# Reading an Interface One Variant at a Time: A Two-Helix Minibinder on a Dps Protein

The target is a DNA starvation/stationary phase protection protein (Dps) from Chloroflexota. Proteins of this family are known for shielding bacterial DNA during starvation. The binder is a minibinder of 66 residues. All structures and binding outcomes described here were computed, not measured, so any of them may be mistaken.

Target sequence: MATQHEVRQERNVVRDNPFGLPQDTASQMVTLLNQDLASMFTLYHQYHKHHWIVEGAQFLELHLLLEEHYTQLHEQFDEVAERIVSLGGLPVTGPTQIEQHAYIQHEPEGMFDLREMLEHDVDMECTIADTMRGHIATANELGDYGSETMLKTILEQTEKRAAFLEKHLMRESLSKRIPAK

Starting binder sequence: LSTEPLNEEEYEAAKLEVSLQYLALKAAGEPKEASENFPRYLENVLDRYIAWQEQEIARDEGGGSQ

Here is the predicted structure of the unmutated complex.
């Protein structure tokens, strides 16, 4: 007789945490952190796509830069997922659930010009930074200083990635030396 | 890091050099150093190319009278 799969904890349930953070606080933070996790997963996949499709000698430095970006992002959302677990929650991981919980959306499928691909990445980094500033404020208000500190560290790196991509986009415009019409 | 402007040819060569340094560090088992250096060195190369472009624009505008 086949054994029925048993769900030992539903994804939306938050268990007690071992460090005394109130249950209501932990539950609210897990909700926000899962939105961050899902959004960072979404951008991670988009960076990976861009890394794959810009391959070639002409784009070597961007191929490597995009790899650096999604590698940093992977390490960062792993920290978010570990925090969710430490708070007694469960991280969102399924592709459908990621799409439902993210506050950003992966670009349409297909090939875009290099400039447009980088603009999509900057837009997502900036949206994450803006949303994460709100989550940092909530973490502080609720007394979840551990989550606040983690998110501030991630925010600094989010801003650095966005600024570097913006600088790259500005240089491409200047390299043409053609006045705007 | 140097701040000397890079012309087009120097910019392309410098981008390749920075990319090869990254790959060499990864191959030598120094992935943390590679990740710390690569964005910083690539940004420096981009800044030096921008500086050259700005000098060329200024020279063309200043010398373009007539």
């Amino acid at each position: 007789m086949a054994t029925q799969h048993e769900v030992r904890q539903e994804r939306n349930v938050v268990r007690d945490n071992p460090f005394g953070l109130p249950q209501d606080t932990a539950s609210q933070m897990v909700t926000l952190l899962n939105q961050d996790l899902a959004s960072m997963f979404t951008l991670y996949h988009q960076y990976h796509k861009h890394h794959w499709i810009v391959e070639g000698a002409q784009f070597l430095e961007l191929h490597l830069l995009l790899e650096e970006h999604y590698t940093q992002l992977h390490e960062q959302f792993d920290e978010v997922a570990e925090r969710i677990v430490s708070l007694g929650g469960l991280p969102v991981t399924g592709p459908t659930q990621i799409e439902q919980h993210a506050y950003i959306q992966h670009e349409p499928e297909g090939m875009f010009d290099l400039r447009e691909m980088l603009e999509h990445d900057v837009d997502m980094e900036c949206t994450i930074a803006d949303t994460m500033r709100g989550h940092i404020a909530t973490a502080n208000e609720l007394g979840d200083y551990g989550s606040e500190t983690m998110l501030k560290t991630i925010l600094e790196q989010t801003e650095k990635r966005a600024a570097f991509l913006e600088k790259h986009l500005m240089r491409e415009s200047l390299s043409k030396r053609i006045p705007a019409k | 890091l140097s701040t000397e402007p890079l012309n087009e040819e120097e910019y392309e060569a410098a981008k390749l050099e920075v990319s090869l340094q990254y790959l060499a560090l990864k191959a030598a088992g120094e992935p943390k150093e590679a990740s710390e250096n690569f964005p910083r060195y690539l940004e420096n190369v981009l800044d030096r190319y921008i500086a050259w472009q700005e000098q060329e624009i200024a020279r063309d505008e200043g010398g373009g009278s007539q």

In the starting model, two binder helices lay against helical target surface. From helix 1, binder Lys15 formed a salt bridge with target Glu61, Ser19 touched target Leu60, and Tyr22 packed against target Leu64 and Glu68 while hydrogen bonding to Glu68. Helix 2 supplied a greasy row: Phe38 on target Leu64 and Leu65, Leu42 on target Leu65 and Phe164, Leu46 on target Phe164, His168 and Arg171, and Ile50 on target Arg171. Charged binder residues framed this row, with Glu43 and Asp47 both pairing with target Lys167 and Asp60 pairing with target Arg177.

Each variant below was built on the parent, the best design up to that point.

## 1. p.Ser35Ala + p.Pro39Lys

With these two helix 2 replacements, predicted binding was essentially unchanged, and the parent was kept. Ser35 had hydrogen bonded to target Glu68, and Ala35 hardly met that residue. Pro39 had only grazed target Phe164, whereas Lys39 packed on target Leu65 and Phe164 and hydrogen bonded to target His69. Elsewhere, binder Tyr11 gained contact with target Arg171, while Asp60 lost its salt bridge with target Arg177. The gains and losses may have offset each other.

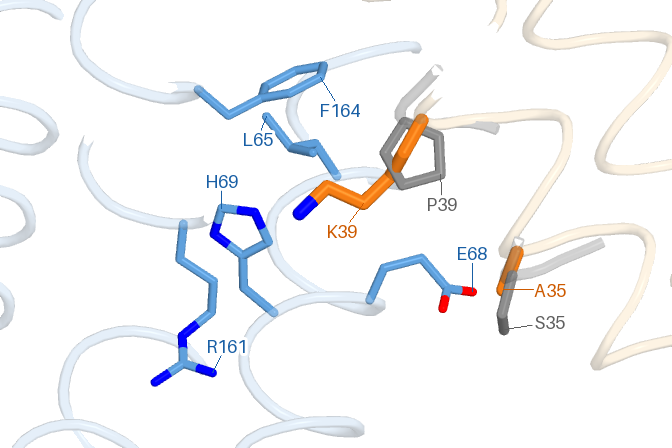
Close-up of p.Ser35Ala + p.Pro39Lys, with the old side chains in gray, the new ones in orange, and target residues including Leu65, Glu68, His69 and Phe164 in blue. Here and below, any dashes link polar atoms that lie close in one sampled model; a bond that most other predictions lack is treated as absent in the text.

## 2. p.Asp47Gln + p.Ile50Val

This helix 2 pair was computed to be unfavorable, and the parent stood. In the parent, Asp47 formed a salt bridge with target Lys167 and Ile50 packed on target Arg171. The variant's model was too uncertain for its new contacts to be read. Glutamine has no negative charge to offer a lysine, and valine is smaller than isoleucine, so either change could have contributed.

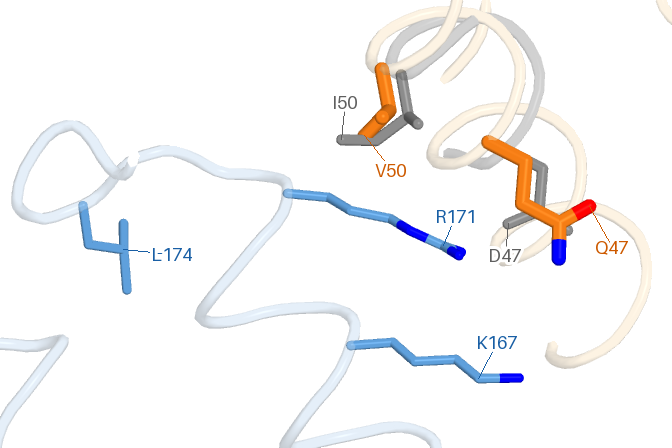
Close-up of p.Asp47Gln + p.Ile50Val beside target Lys167, Arg171 and Leu174.

## 3. p.Tyr22Trp + p.Leu42Phe

One replacement fell on each helix, and predicted binding was reduced; the parent was retained. Tyr22 had packed on target Leu64 and Glu68 and hydrogen bonded to Glu68, while Leu42 had packed on target Glu61, Leu65 and Phe164. The variant was not placed reliably enough to show what replaced those contacts. Both new side chains are bulkier, so crowding is a possible reason, though the two effects cannot be separated.

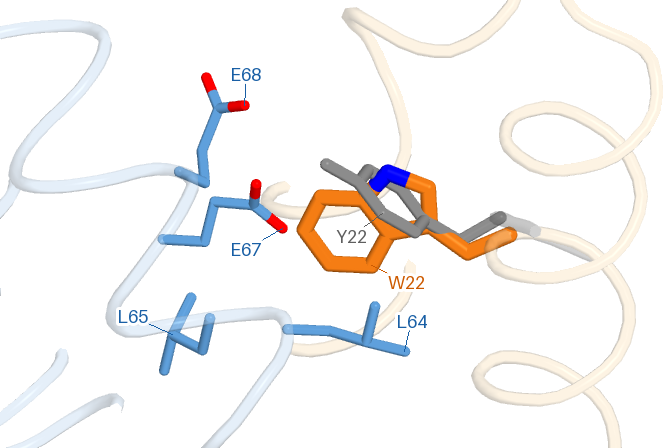
Close-up of p.Tyr22Trp near target Leu64, Leu65, Glu67 and Glu68.

## 4. p.Leu16Ala + p.Gln53Asn

Trimming one side chain on each helix left predicted binding about where it was, so the parent carried on. Leu16 had made only slight contact with target Leu60, and Ala16 made none that lasted. Asn53 still packed on target Leu174, as Gln53 had. Binder Tyr11 and Tyr49 both picked up packing on target Arg171. Since Leu16 contributed little contact to begin with, shortening it probably cost little.

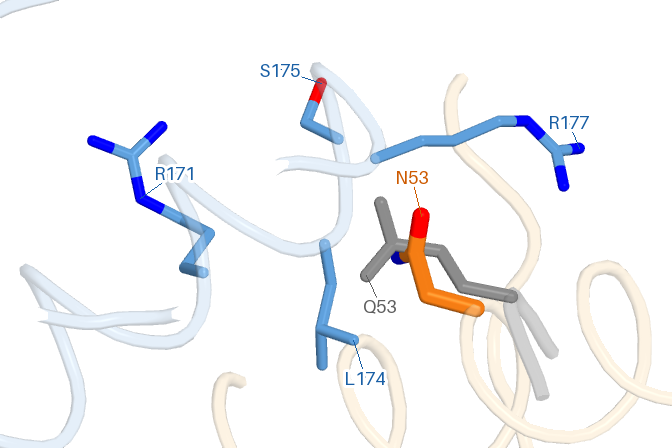
Close-up of p.Gln53Asn near target Arg171, Leu174, Ser175 and Arg177.

## 5. p.Glu43Gln + p.Gln53Lys

No clear predicted gain or loss came from this helix 2 pair, and the parent was not replaced. Glu43 had packed on target Phe164 and formed a salt bridge with target Lys167; Gln43 packed on both residues without the charge pairing. Lys53 kept the packing on target Leu174. Tyr11 gained contact with target Arg171, but Leu46 lost its packing on target Phe164 and Asp60 its salt bridge with target Arg177. Glutamine is about as long as glutamate, which may be why the packing at position 43 survived.

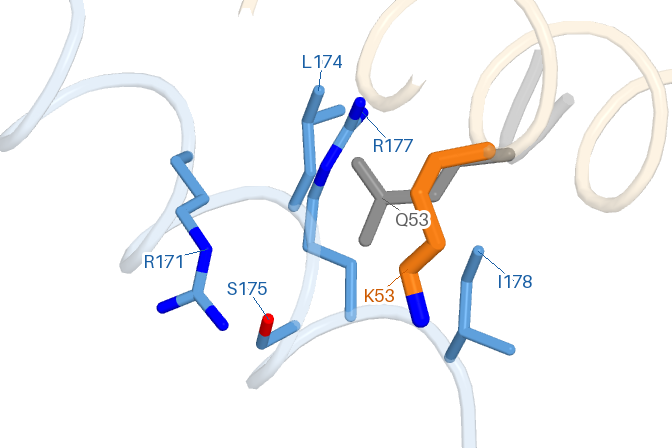
Close-up of p.Gln53Lys near target Arg171, Leu174, Ser175, Arg177 and Ile178.

## 6. p.Tyr22Lys + p.Pro39Gln

Here the predicted loss was large, and the parent remained in place. Tyr22 had joined aromatic packing on target Leu64 and Glu68 to a hydrogen bond with Glu68; Pro39 had merely grazed target Phe164. No trustworthy model of the variant's contacts emerged. Lysine could in principle attract target Glu68, but it lacks an aromatic ring to lay against Leu64, a plausible part of the loss.

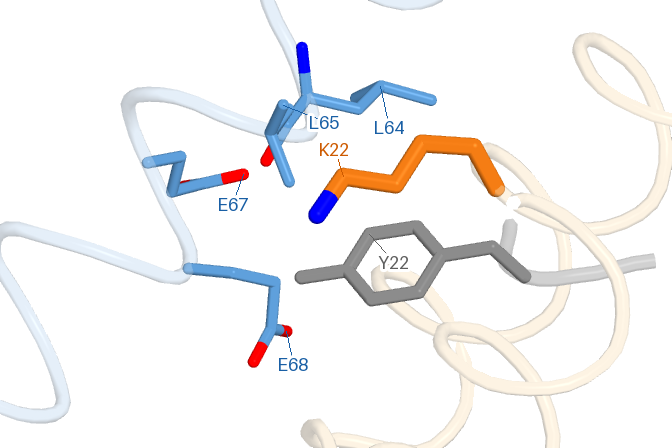
Close-up of p.Tyr22Lys, laid onto the earlier design's pose, near target Leu64, Leu65, Glu67 and Glu68.

## 7. p.Phe38His + p.Leu46Glu

Predicted binding was greatly reduced by this pair from the greasy face of helix 2, and the parent was kept. Phe38 had packed on target Leu64, Leu65 and Glu68, and Leu46 on target Phe164, His168 and Arg171. The variant's own contacts could not be assigned with confidence. Both replacements put more polar groups where hydrophobic ones had been packed, which likely weakened the fit to the target's leucines and phenylalanine.

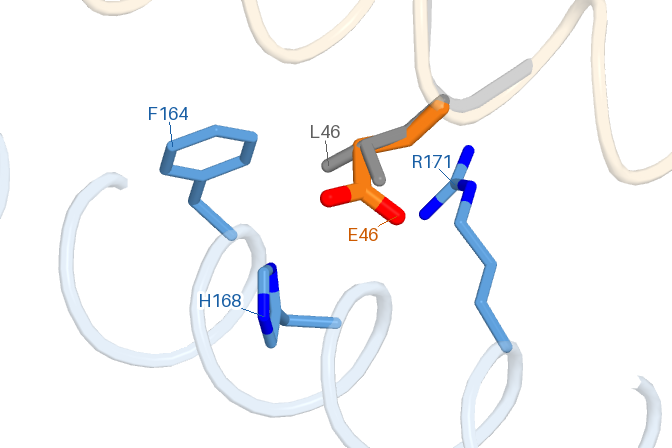
Close-up of p.Leu46Glu, laid onto the earlier design's pose, near target Phe164, His168 and Arg171.

## 8. p.Leu42Val + p.Tyr49Leu

Both replacements lay on helix 2, and together they were computed to be unfavorable, leaving the parent unchanged. Leu42 had packed on target Glu61, Leu65 and Phe164, and Tyr49 on target Ser175. The new contacts were unclear. Valine is shorter than leucine and may have filled the space beside Leu65 and Phe164 less well, but the loss of the Tyr49 ring could also have mattered.

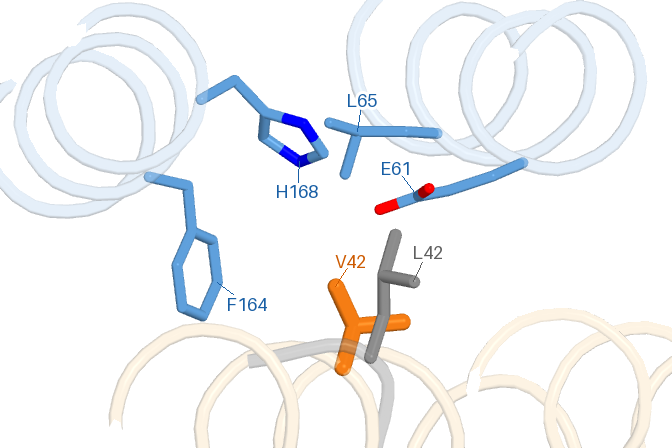
Close-up of p.Leu42Val near target Glu61, Leu65, Phe164 and His168.

## 9. p.Leu46Glu + p.Ile50Phe

For these neighbors on helix 2, the result was a predicted loss, and the parent held its place. Leu46 had packed on target Phe164, His168 and Arg171, and Ile50 on target Arg171. The modelled pose was too doubtful to show where Glu46 and Phe50 went. Glutamate's charge might have suited Arg171, but any such benefit evidently did not rescue the pair; losing leucine's packing on Phe164 is one likely cost.

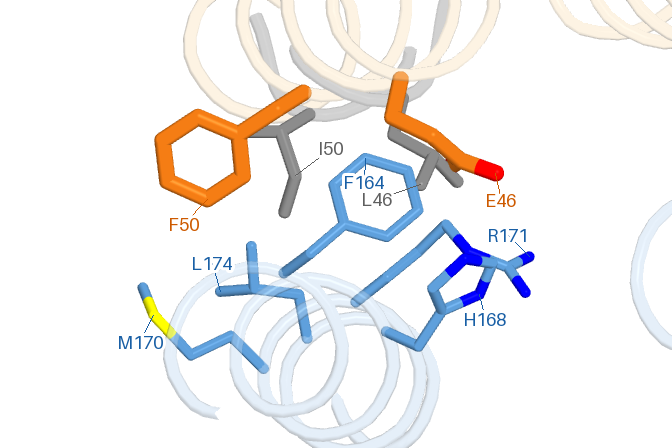
Close-up of p.Leu46Glu + p.Ile50Phe near target Phe164, His168, Met170, Arg171 and Leu174.

## 10. p.Glu43Asp + p.Leu46Ala

Two shortened side chains on helix 2 gave reduced predicted binding, and the parent was retained. Glu43 had packed on target Phe164 and paired with target Lys167, while Leu46 had packed on target Phe164, His168 and Arg171. What the shorter residues touched could not be established. Aspartate keeps the charge but not the length, and alanine keeps little of leucine's bulk, so lost reach is a reasonable inference for the pair.

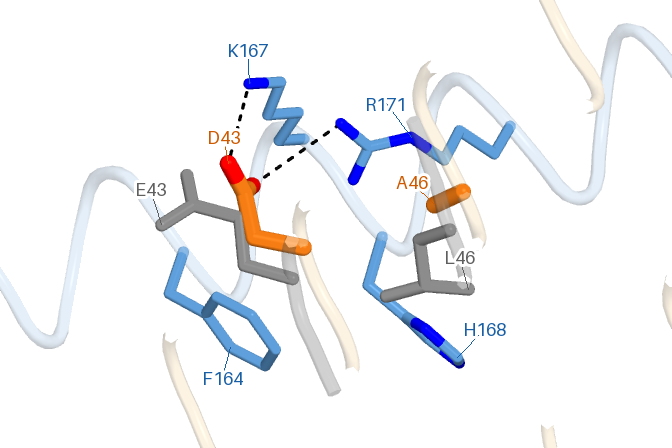
Close-up of p.Glu43Asp + p.Leu46Ala near target Phe164, Lys167, His168 and Arg171.

## 11. p.Phe38Tyr + p.Glu56Asp

These conservative-looking replacements on helix 2 were computed to be unfavorable, and the parent was not displaced. Phe38 had packed on target Leu64, Leu65 and Glu68; Glu56 had only light contact with target Arg177. The variant's contacts stayed unresolved. Tyrosine adds a polar hydroxyl to a ring that had faced leucines, which may have been unwelcome, although Asp56 was never tested apart from it.

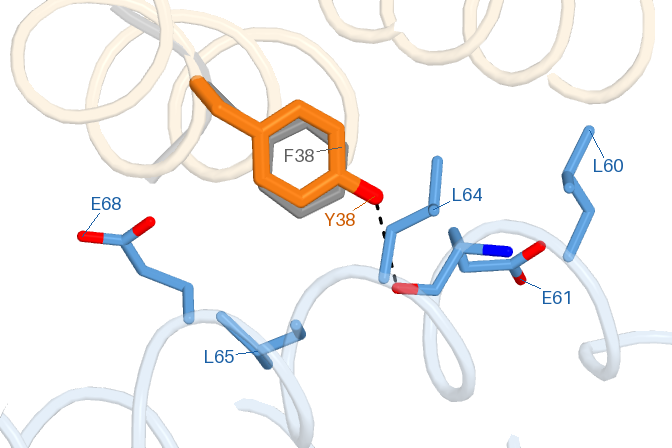
Close-up of p.Phe38Tyr near target Leu60, Glu61, Leu64, Leu65 and Glu68.

## 12. p.Tyr22Pro + p.Leu42Lys

A large predicted loss followed from this pair, one replacement on each helix, and the parent went forward. Tyr22 had packed on target Leu64 and Glu68 with a hydrogen bond to Glu68, and Leu42 had packed on target Glu61, Leu65 and Phe164. The variant had no dependable pose to compare. Proline tends to disrupt helices and lysine puts a charge in a greasy contact, so both probably did harm, in unknown shares.

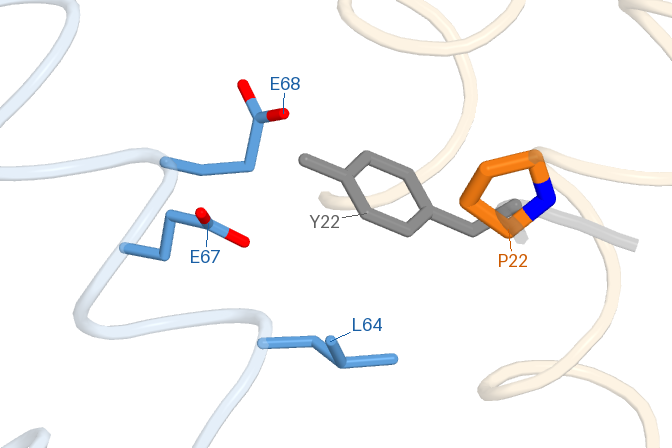
Close-up of p.Tyr22Pro, laid onto the earlier design's pose, near target Leu64, Glu67 and Glu68.

## 13. p.Ser19Gly + p.Ile50Gln

With one replacement in helix 1 and one in helix 2, predicted binding was reduced, and the parent stayed. Ser19 had packed on target Leu60, and Ile50 on target Arg171. Their successors' contacts could not be read reliably. Glycine has no side chain to offer Leu60, and glutamine is more polar than isoleucine; either difference might explain the result.

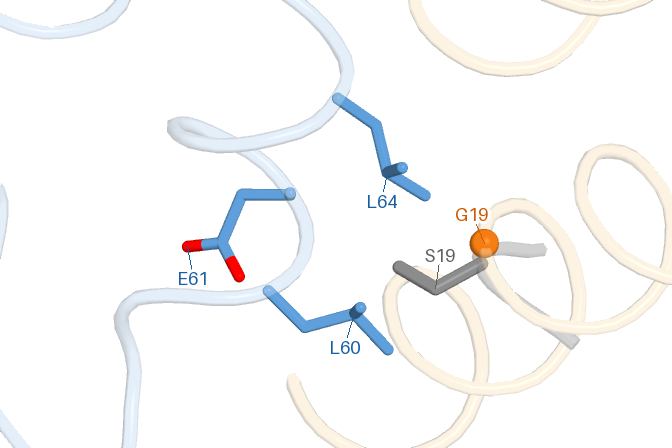
Close-up of p.Ser19Gly near target Leu60, Glu61 and Leu64.

## 14. p.Tyr22Lys + p.Phe38Leu

Predicted binding dropped far below the parent's with this pair, so the parent was kept. Tyr22 and Phe38, on different helices, had both packed on target Leu64 and Glu68; Tyr22 also hydrogen bonded to Glu68, and Phe38 also reached Leu65. The variant's interface was not modelled with confidence. Both replacements removed an aromatic ring from the same patch, a likely contributor to the loss.

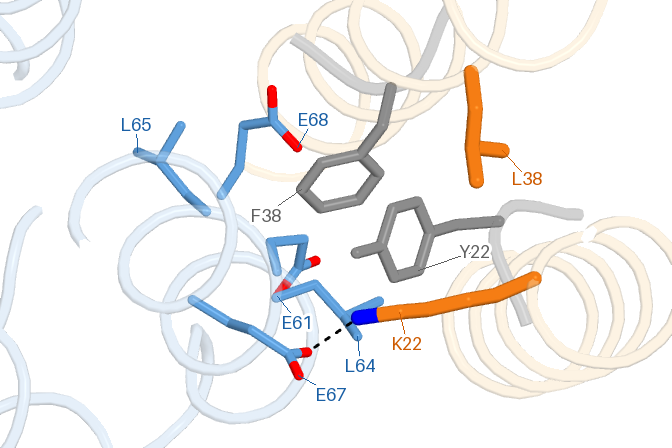
Close-up of p.Tyr22Lys + p.Phe38Leu near target Glu61, Leu64, Leu65, Glu67 and Glu68.

## 15. p.Leu42Val + p.Ile50Lys

This helix 2 pair was computed to be strongly unfavorable, and the parent was left as it was. Leu42 had packed on target Glu61, Leu65 and Phe164, and Ile50 on target Arg171. No clear new contacts could be drawn from the model. Lysine carries the same charge as Arg171, so repulsion may have added to any loss from the smaller valine.

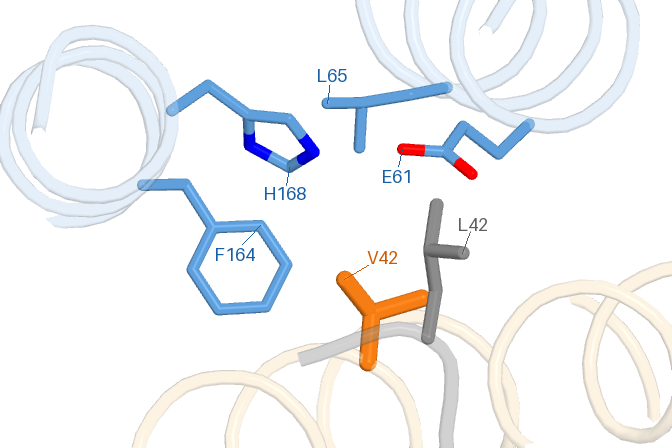
Close-up of p.Leu42Val near target Glu61, Leu65, Phe164 and His168.

## 16. p.Glu36Ala + p.Pro39Tyr

Predicted binding was greatly improved by this helix 2 pair, and the variant became the new parent. Neither Glu36 nor Ala36 made lasting contact with the target. Pro39 had barely met target Phe164, but Tyr39 packed on target Leu65, Glu68, His69 and Phe164 and hydrogen bonded to His69 and Gln72. Ile50 lost its packing on target Arg171, and Asp60 its salt bridge with target Arg177. The large aromatic side chain plausibly helped by covering more of the target, though Ala36 was not tested separately.

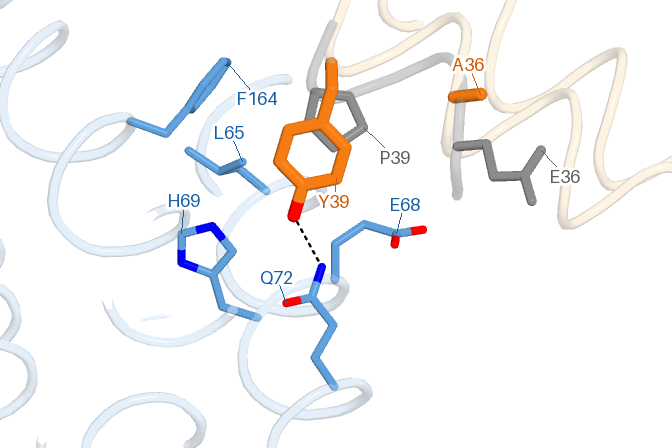
Close-up of p.Glu36Ala + p.Pro39Tyr near target Leu65, Glu68, His69, Gln72 and Phe164.

## 17. p.Glu30Arg + p.Phe38Met

Combining a loop replacement with one in helix 2 brought a further predicted gain, and this variant became the parent. Neither Glu30 nor Arg30 had steady contact with the target. In the preceding parent, Phe38 packed on target Glu61, Leu64 and Leu65; Met38 kept the two leucines. Leu46 and Ile50 packed on target Arg171 and Ile57 on target Leu174, while Leu46 gave up target Phe164. These mixed shifts do not clearly explain the gain, nor show which replacement was responsible.

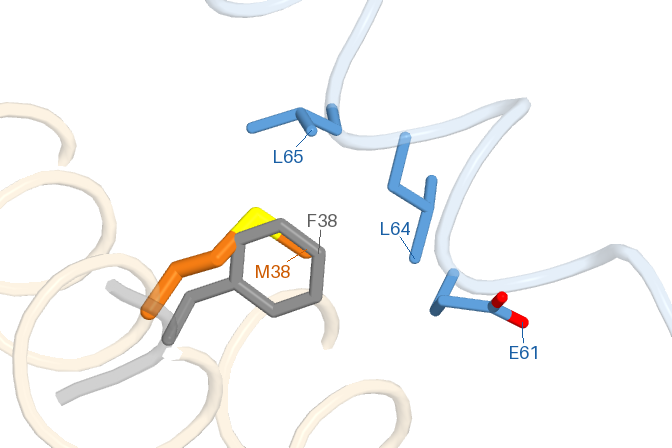
Close-up of p.Phe38Met near target Glu61, Leu64 and Leu65.

## 18. p.Tyr39Phe + p.Asp60His

Predicted binding was improved once more by this pair near opposite ends of helix 2, and the variant was taken as the parent. Phe39 kept Tyr39's packing on target Leu65, Glu68, His69 and Phe164 but gave up the hydrogen bonds to His69 and Gln72. His60 packed on target Pro179, as Asp60 had. Met38 gained target Glu68, Ile50 exchanged target Leu174 for Lys167, and Glu56 reached target Ile178. The hydrogen bonds at position 39 were apparently dispensable in this pairing, but the gain cannot be assigned to either replacement.

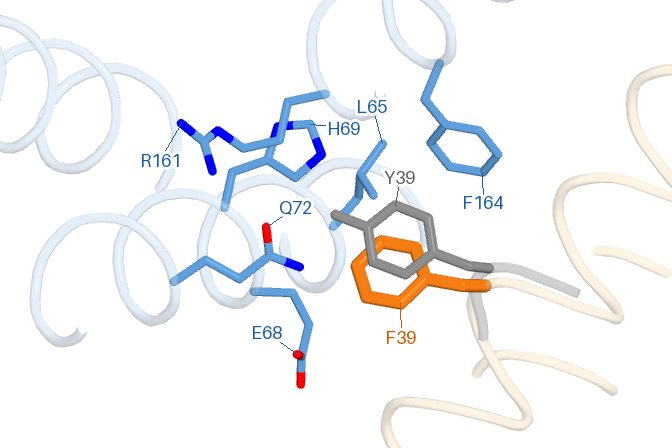
Close-up of p.Tyr39Phe near target Leu65, Glu68, His69, Gln72, Arg161 and Phe164.

## The final design

The last variant was the best overall, with predicted binding far better than the starting design's. It carried Arg30, Ala36, Met38, Phe39 and His60.

Final binder sequence: LSTEPLNEEEYEAAKLEVSLQYLALKAAGRPKEASANMFRYLENVLDRYIAWQEQEIARHEGGGSQ

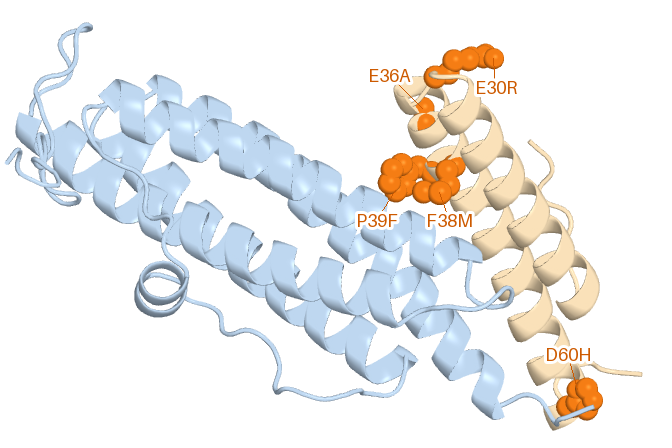
The whole final complex, with the target in pale blue, the binder in pale orange, and side chains that differ from the start as orange spheres.

## What this target wants from a binder

The predictions favor a hydrophobic stripe along helix 2, set against target Leu64, Leu65, Phe164 and the Arg171 region. Position 39 showed the clearest opportunity: both variants with an aromatic there improved, whereas lysine made little difference. Position 38 accepted methionine within an improved pair, while histidine, tyrosine and leucine appeared only in weaker ones. Leucine at 42 and 46 and isoleucine at 50 look worth keeping, since every replacement tried there accompanied a predicted loss. On helix 1, the same was true of Tyr22, whose ring and hydrogen bond serve target Leu64 and Glu68.

Around that stripe, charge should complement the target. In the final model, binder Lys15 paired with target Glu61, Glu43 and Asp47 with target Lys167, and binder Glu61 with target Arg177. Not every such pairing seems essential, because Gln43 was tolerated alongside Lys53. Positions 16, 35 and 53 also accepted change with little predicted effect.

The predictions advise against placing charge at positions 42, 46 or 50, proline at 22, or undersized side chains within the stripe. These remain cautious lessons: every variant changed two residues at once, so no single replacement was proved responsible.